A binder for this site on the putative pterin-4-alpha-carbinolamine dehydratase of Paracidovorax citrulli has two kinds of chemistry to satisfy. Helices present a largely hydrophobic surface bordered by charged side chains, while the neighbouring C-terminal tail offers polar groups that need hydrogen-bond partners.

Target sequence: MTSSSMLTKKDWSAHARRALSPTEIVTRLADLQGWALSGDGAAVAIEKTYRFANYYETISFVNAVAFIANAQDHHPDLSVHYDRCVVRLNTHDVKGISTTDLECAARFDALLAASE

Starting nanobody (VHH): DVQLVESGGGLVQAGGSLRLSCAASGFTFRTQNMYWGRQAPGKGREWVSDIYPSGGITYYASSVKGRFTISRDNAKNTLYLQMNNLKPEDTALYYCVKLVRGSGGLIRFVWGQGTQVTVSS

The two are predicted to dock like this:
Amino acid sequence: MTSSSMLTKKDWSAHARRALSPTEIVTRLADLQGWALSGDGAAVAIEKTYRFANYYETISFVNAVAFIANAQDHHPDLSVHYDRCVVRLNTHDVKGISTTDLECAARFDALLAASE
Amino acid sequence: DVQLVESGGGLVQAGGSLRLSCAASGFTFRTQNMYWGRQAPGKGREWVSDIYPSGGITYYASSVKGRFTISRDNAKNTLYLQMNNLKPEDTALYYCVKLVRGSGGLIRFVWGQGTQVTVSS
């Protein structure tokens, strides 16, 4: 049996990943409110701005995003401001957008659905 | 108050199985994403798996995918982790985890006290 130690999280993800077609992306984005395409070519990404009342809330969201990103070994570009965080996701090794980007987007949205 | 009480840990030989349970209270369980985390000796806490409210959407760390199954019983307010084909590297304190968003909008994780899983070779 092949040992899992010879395959890293990145190897498994890269082995399964491909750039999604524009049709696939649009279909998936229909279920991801506020996420949209930005950039073009190899710089294409999906992007969402999350808005908050103050920097405390913004940073707490950033920390939660980091937890998910580290767990998935897939990290967004973040632009962090006083009252908002702009999240950009793409998959460099496929020079486009993969299902991993869409999964991350959904997981980041779910952080805001938590209750008290 | 959010309360998360894990159980089902123990000592098991490599290749064995365990089923962890988490009794949840103090919130509306059926509407919340739930998580399992773990902490191996001398290491930081790490994410293992999460599950959406309906139970139909699940995610797993690559090190456990295919061996572990997360599930939930919303009628019993209980989260489960079925662990099969256990390996020594799975030895850790396992935690039930809930994300909490307070009245000020601050996001934090609530971790239970944990249940110990020890896998001998």

All structures and binding effects here are computed, not measured. Numbering runs sequentially along each chain instead of following an antibody scheme, and residues belong to the nanobody unless marked as the target's. Each trial alters the working design, meaning the best one so far.

## Trial 1: Arg101His

Is Arg101His likely to gain or lose affinity?

Result: It is predicted to lose affinity. Arg101, in CDR3, lies against target Leu112 and Ala114 and hydrogen-bonds to the backbones of target Leu112 and Ser115. Histidine yields no reliable pose, perhaps because its short ring lacks arginine's reach.

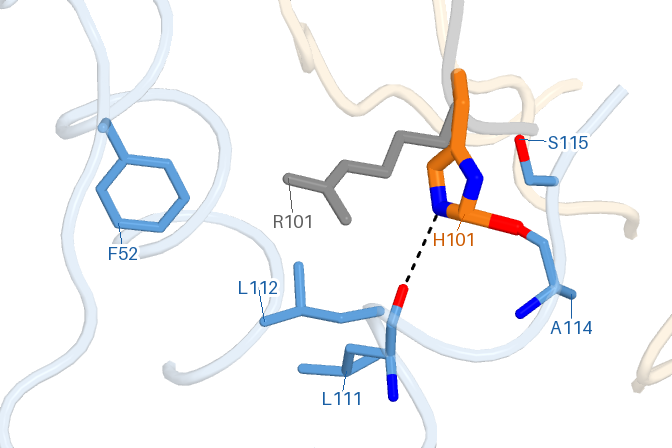
Arg101His near target Leu112, Ala114 and Ser115, with the old side chain gray, the new one orange and target residues blue. Each close-up shows one of several predicted models, with close polar atoms joined by dashes; some don't hold up in repeat predictions, and the text doesn't count them.

## Trial 2: Ile107Leu

Does Ile107Leu compromise recognition of the target?

Result: No, predicted recognition improves, and the substitution is kept. Both isomers at this CDR3 position rest against target Ser60 and Phe61, with a backbone hydrogen bond to that serine. The unchanged contacts don't explain the gain, though moving the branch away from the backbone may ease the fit against the helix.

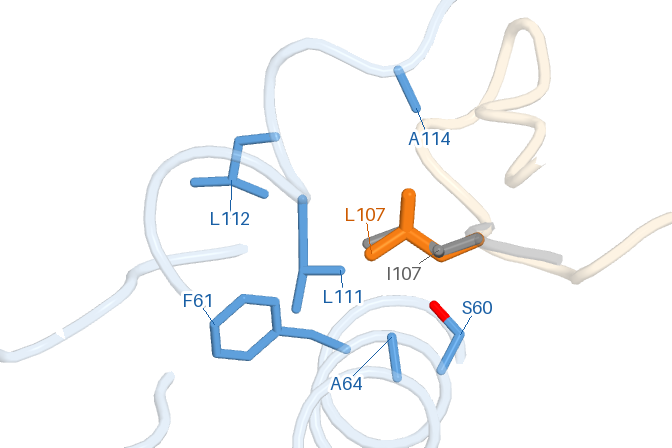
Ile107Leu beside target Ser60, Phe61 and Ala64.

## Trial 3: Tyr59Trp

Does Tyr59Trp send binding up, send it down, or leave it flat?

Result: Down, by prediction. Either ring at this CDR2 position leans on target Arg107, so the contacts offer no clear cause. The larger indole may simply be harder to accommodate.

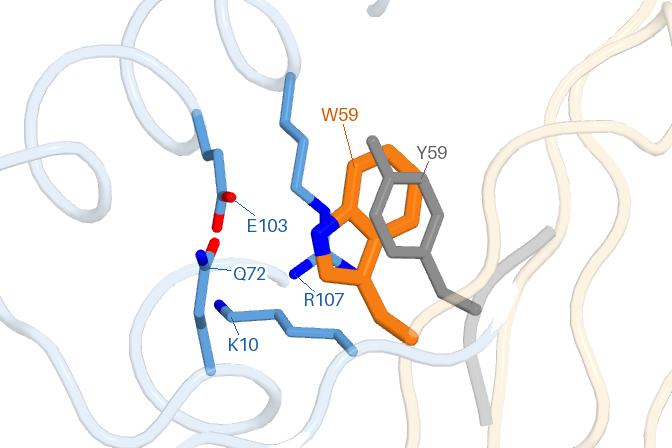
Tyr59Trp near target Glu103 and Arg107.

## Trial 4: Lys98Asn

Is binding preserved, improved or reduced after Lys98Asn?

Result: Predicted binding is greatly reduced. Lys98, at the base of CDR3, hydrogen-bonds to both the backbone and side chain of target Ser115. Asparagine is uncharged and probably too short to do the same, and the variant has no dependable placement.

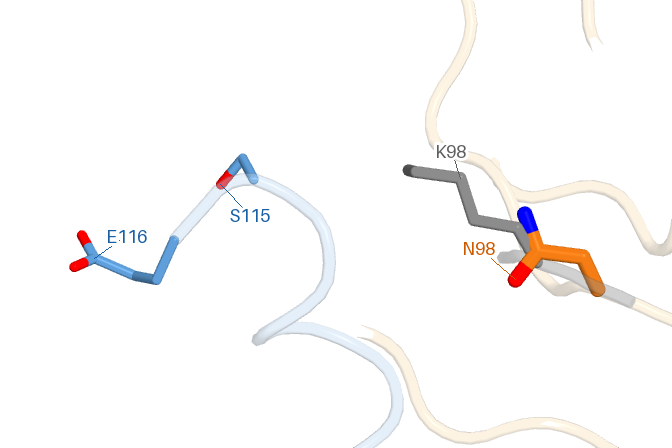
Lys98Asn with target Ser115 and Glu116.

## Trial 5: Gly104Ser

Does Gly104Ser enhance binding?

Result: Yes, modelled binding is enhanced, and Ser104 joins Leu107 in the working design. This CDR3 residue only grazes target Glu57 before and after, leaving the gain unexplained by contacts. Serine might restrain a flexible loop while adding little bulk.

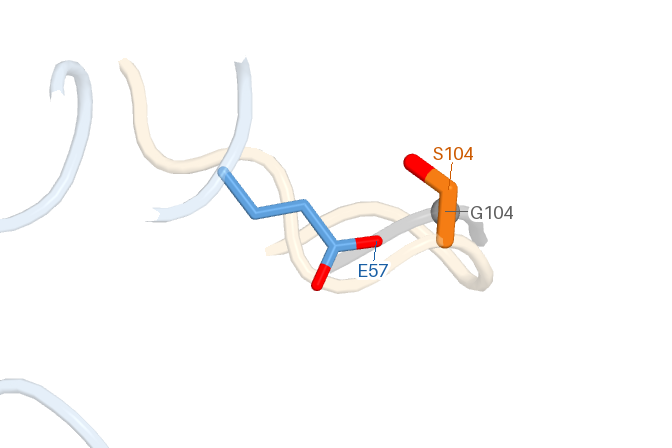
Gly104Ser near target Glu57.

## Trial 6: Leu107Ser

Should we expect Leu107Ser to gain or lose affinity?

Result: A large loss is predicted. Leucine covers target Ser60 and Phe61, whereas the serine variant finds no convincing pose. Serine could in principle make the same backbone hydrogen bond, which points to lost hydrophobic packing as the cause.

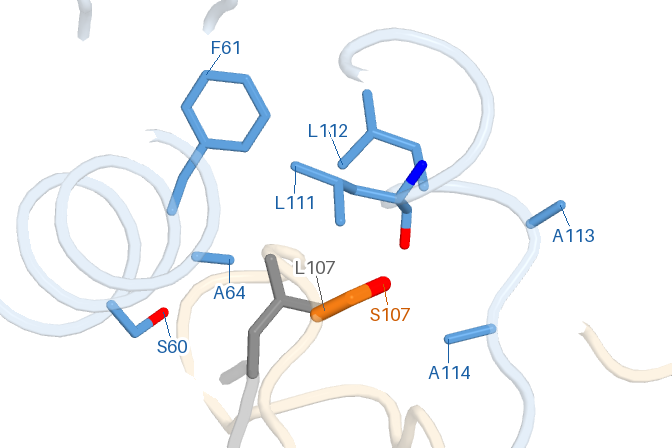
Leu107Ser laid onto the earlier design's pose, beside target Ser60 and Phe61.

## Trial 7: Gln32Asn

Is recognition compromised by Gln32Asn?

Result: Yes, severely, according to the prediction. In CDR1, Gln32 hydrogen-bonds to the backbone of target Ala113 and to target Ser115, and sits against target Ala114 and Ser115. Asparagine retains only the bonds to that serine, and Lys98 loses its bond to the serine's side chain. An amide one methylene shorter apparently cannot span as much of the tail.

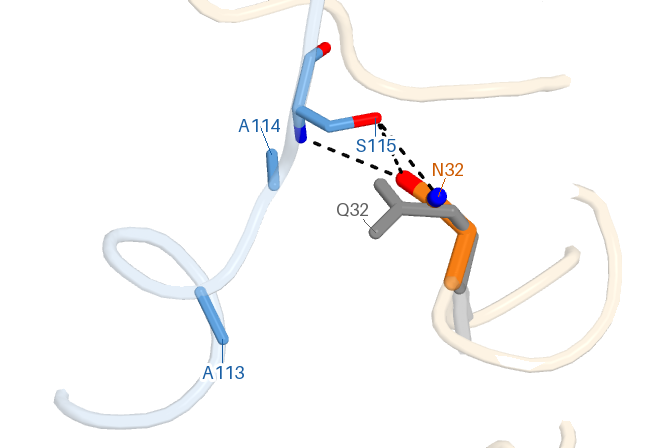
Gln32Asn alongside target Ala113, Ala114 and Ser115.

## Trial 8: Val100Lys

Up, down or flat: where does Val100Lys take binding?

Result: Predicted binding goes sharply down. Val100 in CDR3 rests on target Glu116, but lysine hardly meets it despite the complementary charge. The nanobody shifts: Thr28 and Gln32 gain hydrogen bonds to target Glu116, while Gln32 loses its bonds to target Ser115 and its contact with target Ala114. The new arrangement seems a poor exchange.

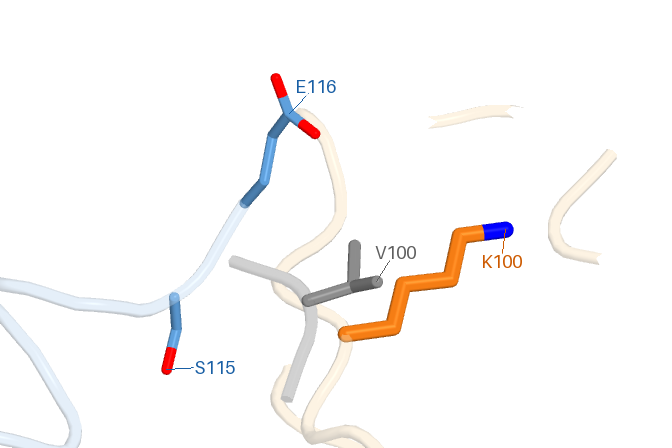
Val100Lys next to target Ser115 and Glu116.

## Trial 9: Leu106Ile

Does Leu106Ile preserve, improve or reduce binding?

Result: Computed binding improves, so the working design takes on Ile106. This CDR3 side chain stays on target Tyr56 and trades target Ser60 for Glu57, while Leu99 gains contact with target Ala64. The altered branching may seat the loop more snugly along the helix.

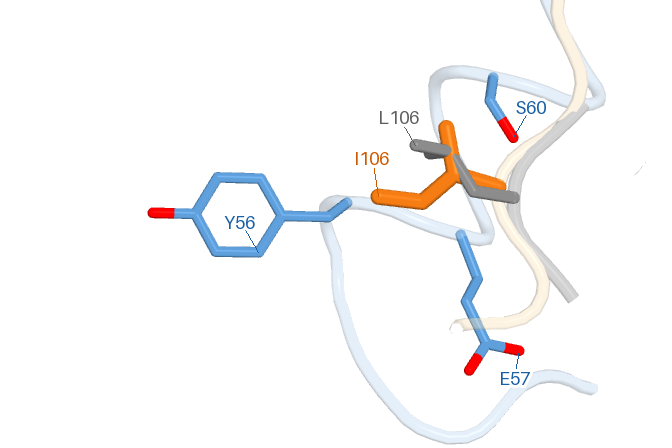
Leu106Ile with target Tyr56, Glu57 and Ser60.

## Trial 10: Ser104Leu

Is binding enhanced by Ser104Leu?

Result: No, it is predicted to be much diminished. Like serine, leucine merely brushes target Glu57. Elsewhere, Gln32, Asn33 and Tyr52 pick up packing contacts, but Gln32 loses its hydrogen bonds to target Ser115 and Lys98 loses its bond to that residue's backbone. Hydrophobic bulk here may rearrange the loop at the expense of its hold on the tail.

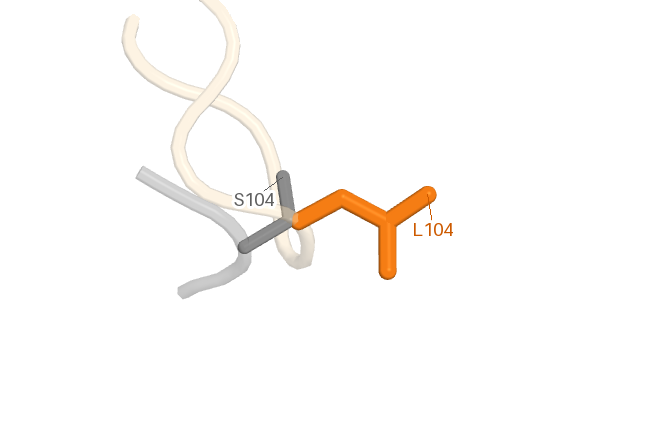
Ser104Leu, with no target residue close enough to be drawn.

## Trial 11: Gly102Val

Is affinity likely to rise or fall with Gly102Val?

Result: It is expected to fall steeply. Gly102 in CDR3 skims target Glu116, while valine makes no consistent target contact. Gln32 also loses its packing on target Ala114 and Ser115 and its bond to the serine's side chain. The loop may need a backbone shape that glycine adopts more easily than valine.

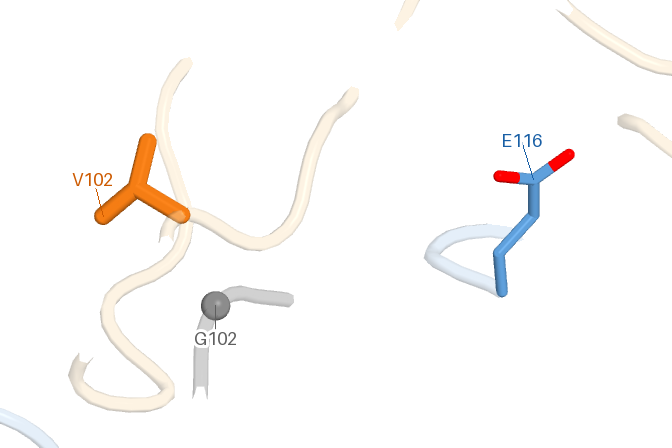
Gly102Val near target Glu116.

## Trial 12: Arg101Tyr

Does recognition suffer with Arg101Tyr?

Result: Yes, predicted recognition suffers badly. Arg101 now lies on target Ala114 and pairs its backbone with those of target Ser115 and Glu116. Tyrosine, like histidine, gives no trustworthy pose, suggesting that this pairing benefits from a long, flexible or positively charged side chain.

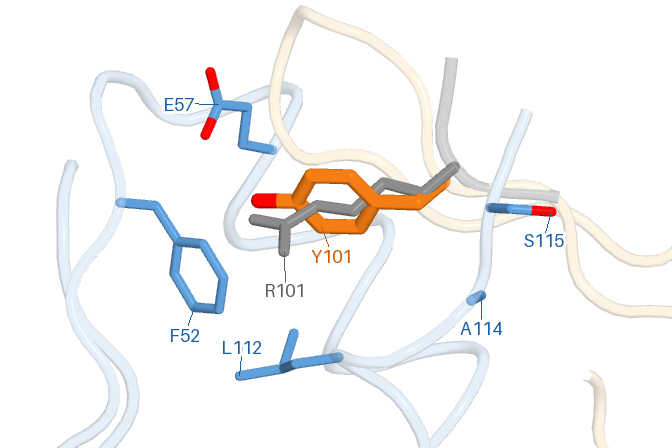
Arg101Tyr laid onto the earlier design's pose, near target Leu112, Ala114 and Ser115.

## Trial 13: Leu107Val

Is binding up, down or flat with Leu107Val?

Result: Far down, in the prediction. Leucine's seat on target Ser60 and Phe61 gives way to an uncertain pose. Valine is hydrophobic too, but shorter and branched nearer the backbone, so greasiness alone appears insufficient.

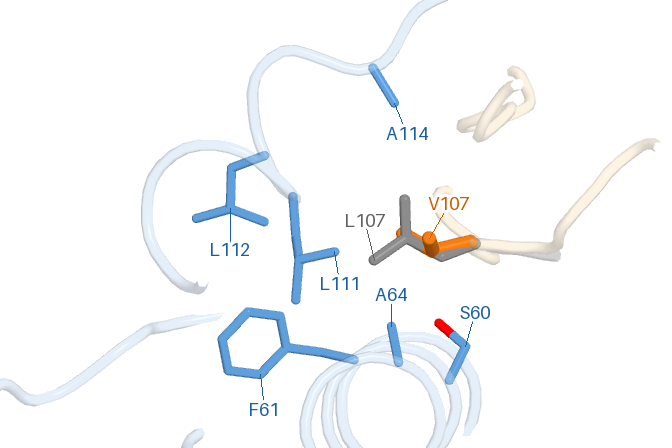
Leu107Val beside target Ser60, Phe61 and Ala64.

## Trial 14: Gln32His

After Gln32His, is binding preserved, improved or reduced?

Result: Modelled binding is heavily reduced. Of glutamine's network across target Ala113 to Ser115, histidine keeps just a hydrogen bond to the serine's backbone. Lys98, Leu99 and Arg101 lose contacts as well. A rigid ring probably cannot position its polar atoms as the flexible amide does.

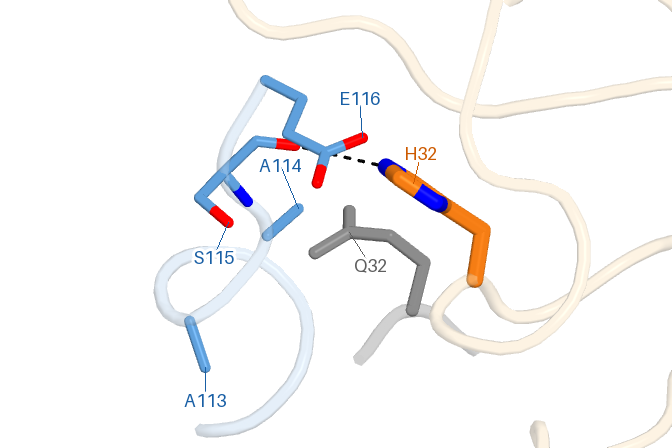
Gln32His alongside target Ala113, Ala114, Ser115 and Glu116.

## Trial 15: Leu99Tyr

Does Leu99Tyr strengthen binding?

Result: No, predicted binding is far weaker. Leu99 in CDR3 nestles among target Ala64, Leu111 and Ala114, bridging the helices and tail. The tyrosine variant cannot be placed reliably, plausibly because its ring and hydroxyl are too large and polar for this recess.

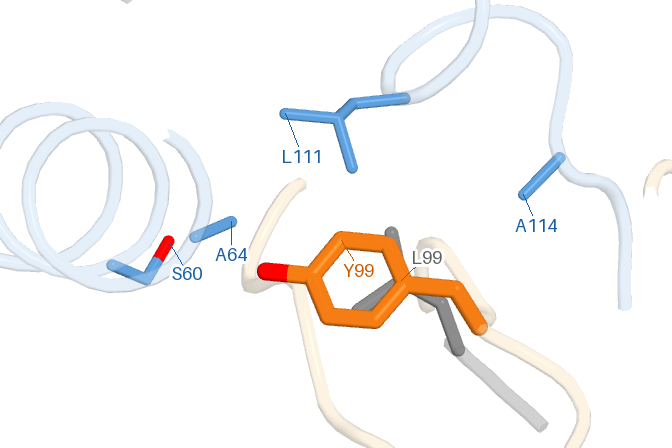
Leu99Tyr among target Ala64, Leu111 and Ala114.

## Trial 16: Leu107Ile

Is Leu107Ile likely to gain or lose affinity?

Result: A large loss is computed. Restoring isoleucine keeps the backbone hydrogen bond to target Ser60 and the contact with target Phe61, but gives up packing on the serine. Leu99 also loses touch with target Ala64 and Ala114, and Ser103 loses its backbone bond to target Glu116. Branching here seems to affect how much of CDR3 settles onto the target.

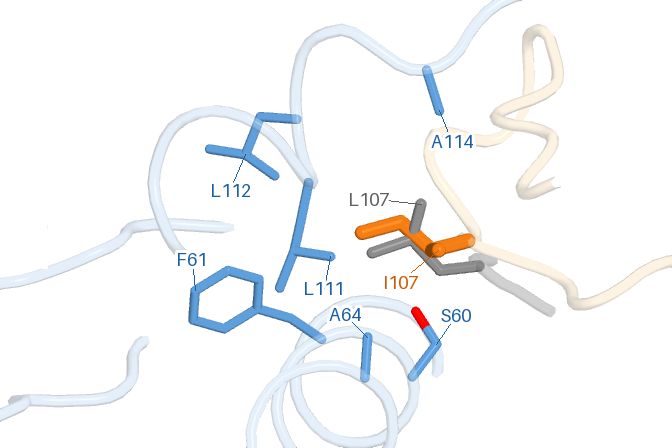
Leu107Ile beside target Ser60, Phe61 and Ala64.

## Trial 17: Gln32Asn

With Ile106 now present, does Gln32Asn compromise recognition?

Result: Yes, predicted recognition is worse, though by less than in trial 7. Asparagine again bonds to target Ser115 but misses target Ala113 and Ala114, and Leu99 parts from target Ala64. Lys98 keeps its bonds this time, which may soften the penalty.

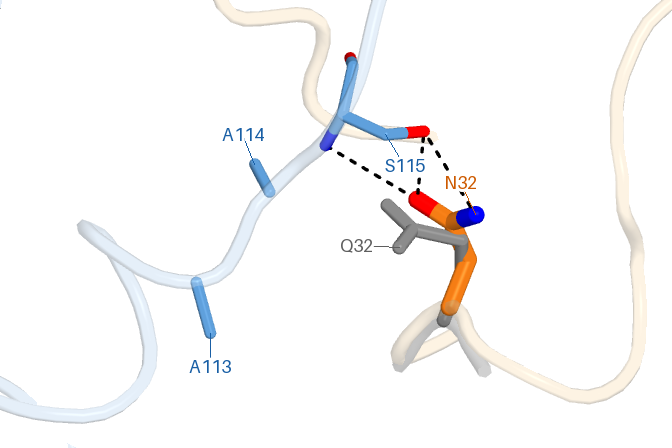
Gln32Asn with target Ala113, Ala114 and Ser115.

## Trial 18: Tyr35Arg

Up, down or flat: how does Tyr35Arg affect binding?

Result: Predicted binding is down by a wide margin. Tyr35 in CDR1 only lightly meets target Ile68 and Leu111, yet arginine leaves no credible pose. A positive charge may be unwelcome beside these hydrophobic residues and target Arg107, or the tyrosine may support the nanobody's own structure.

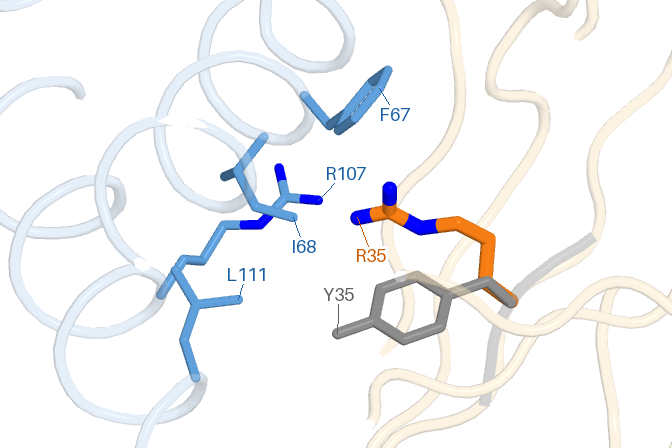
Tyr35Arg laid onto the earlier design's pose, near target Ile68, Arg107 and Leu111.

## What this target wants

The best design carries Gly104Ser + Leu106Ile + Ile107Leu. It is predicted to bind far better than the starting nanobody, with a confidently modelled interface.

Final sequence: DVQLVESGGGLVQAGGSLRLSCAASGFTFRTQNMYWGRQAPGKGREWVSDIYPSGGITYYASSVKGRFTISRDNAKNTLYLQMNNLKPEDTALYYCVKLVRGSSGILRFVWGQGTQVTVSS

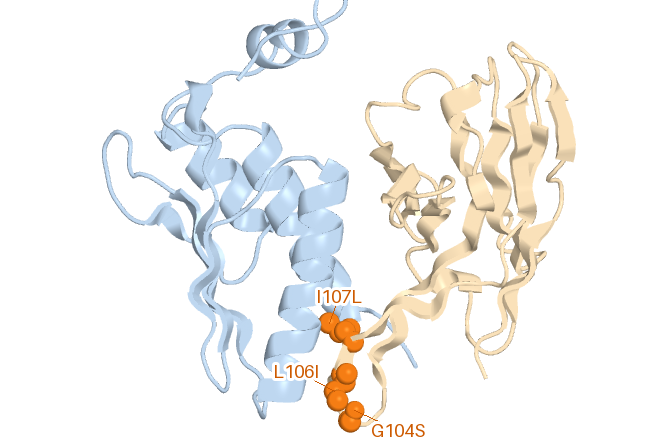
The whole final complex, with the target pale blue, the nanobody pale orange and the side chains that differ from the start as orange spheres.

Along the target's tail, the predictions favor long polar side chains and a hydrogen-bond network centred on target Ser115. Gln32 and Lys98 supply bonds, Arg101 pairs backbone to backbone, and Val100 rests on target Glu116. Avoid asparagine at 32 or 98, rings at 32 or 101, and lysine at 100.

Against the helices, they favor precisely shaped aliphatic side chains: Leu99 between target Ala64 and Leu111, Ile106 on target Tyr56, and Leu107 on target Ser60 and Phe61. Even leucine and isoleucine are not interchangeable here. Tyrosine is preferred to tryptophan at 59. Trp47 and Phe109 cover target Phe67, and Asp50 forms a salt bridge with target Arg107, although no trial tests these three.

Positions with little direct contact matter too. The predictions favor keeping Tyr35, Gly102 and a small serine at 104, and avoiding arginine at 35 or hydrophobic bulk at 102 and 104.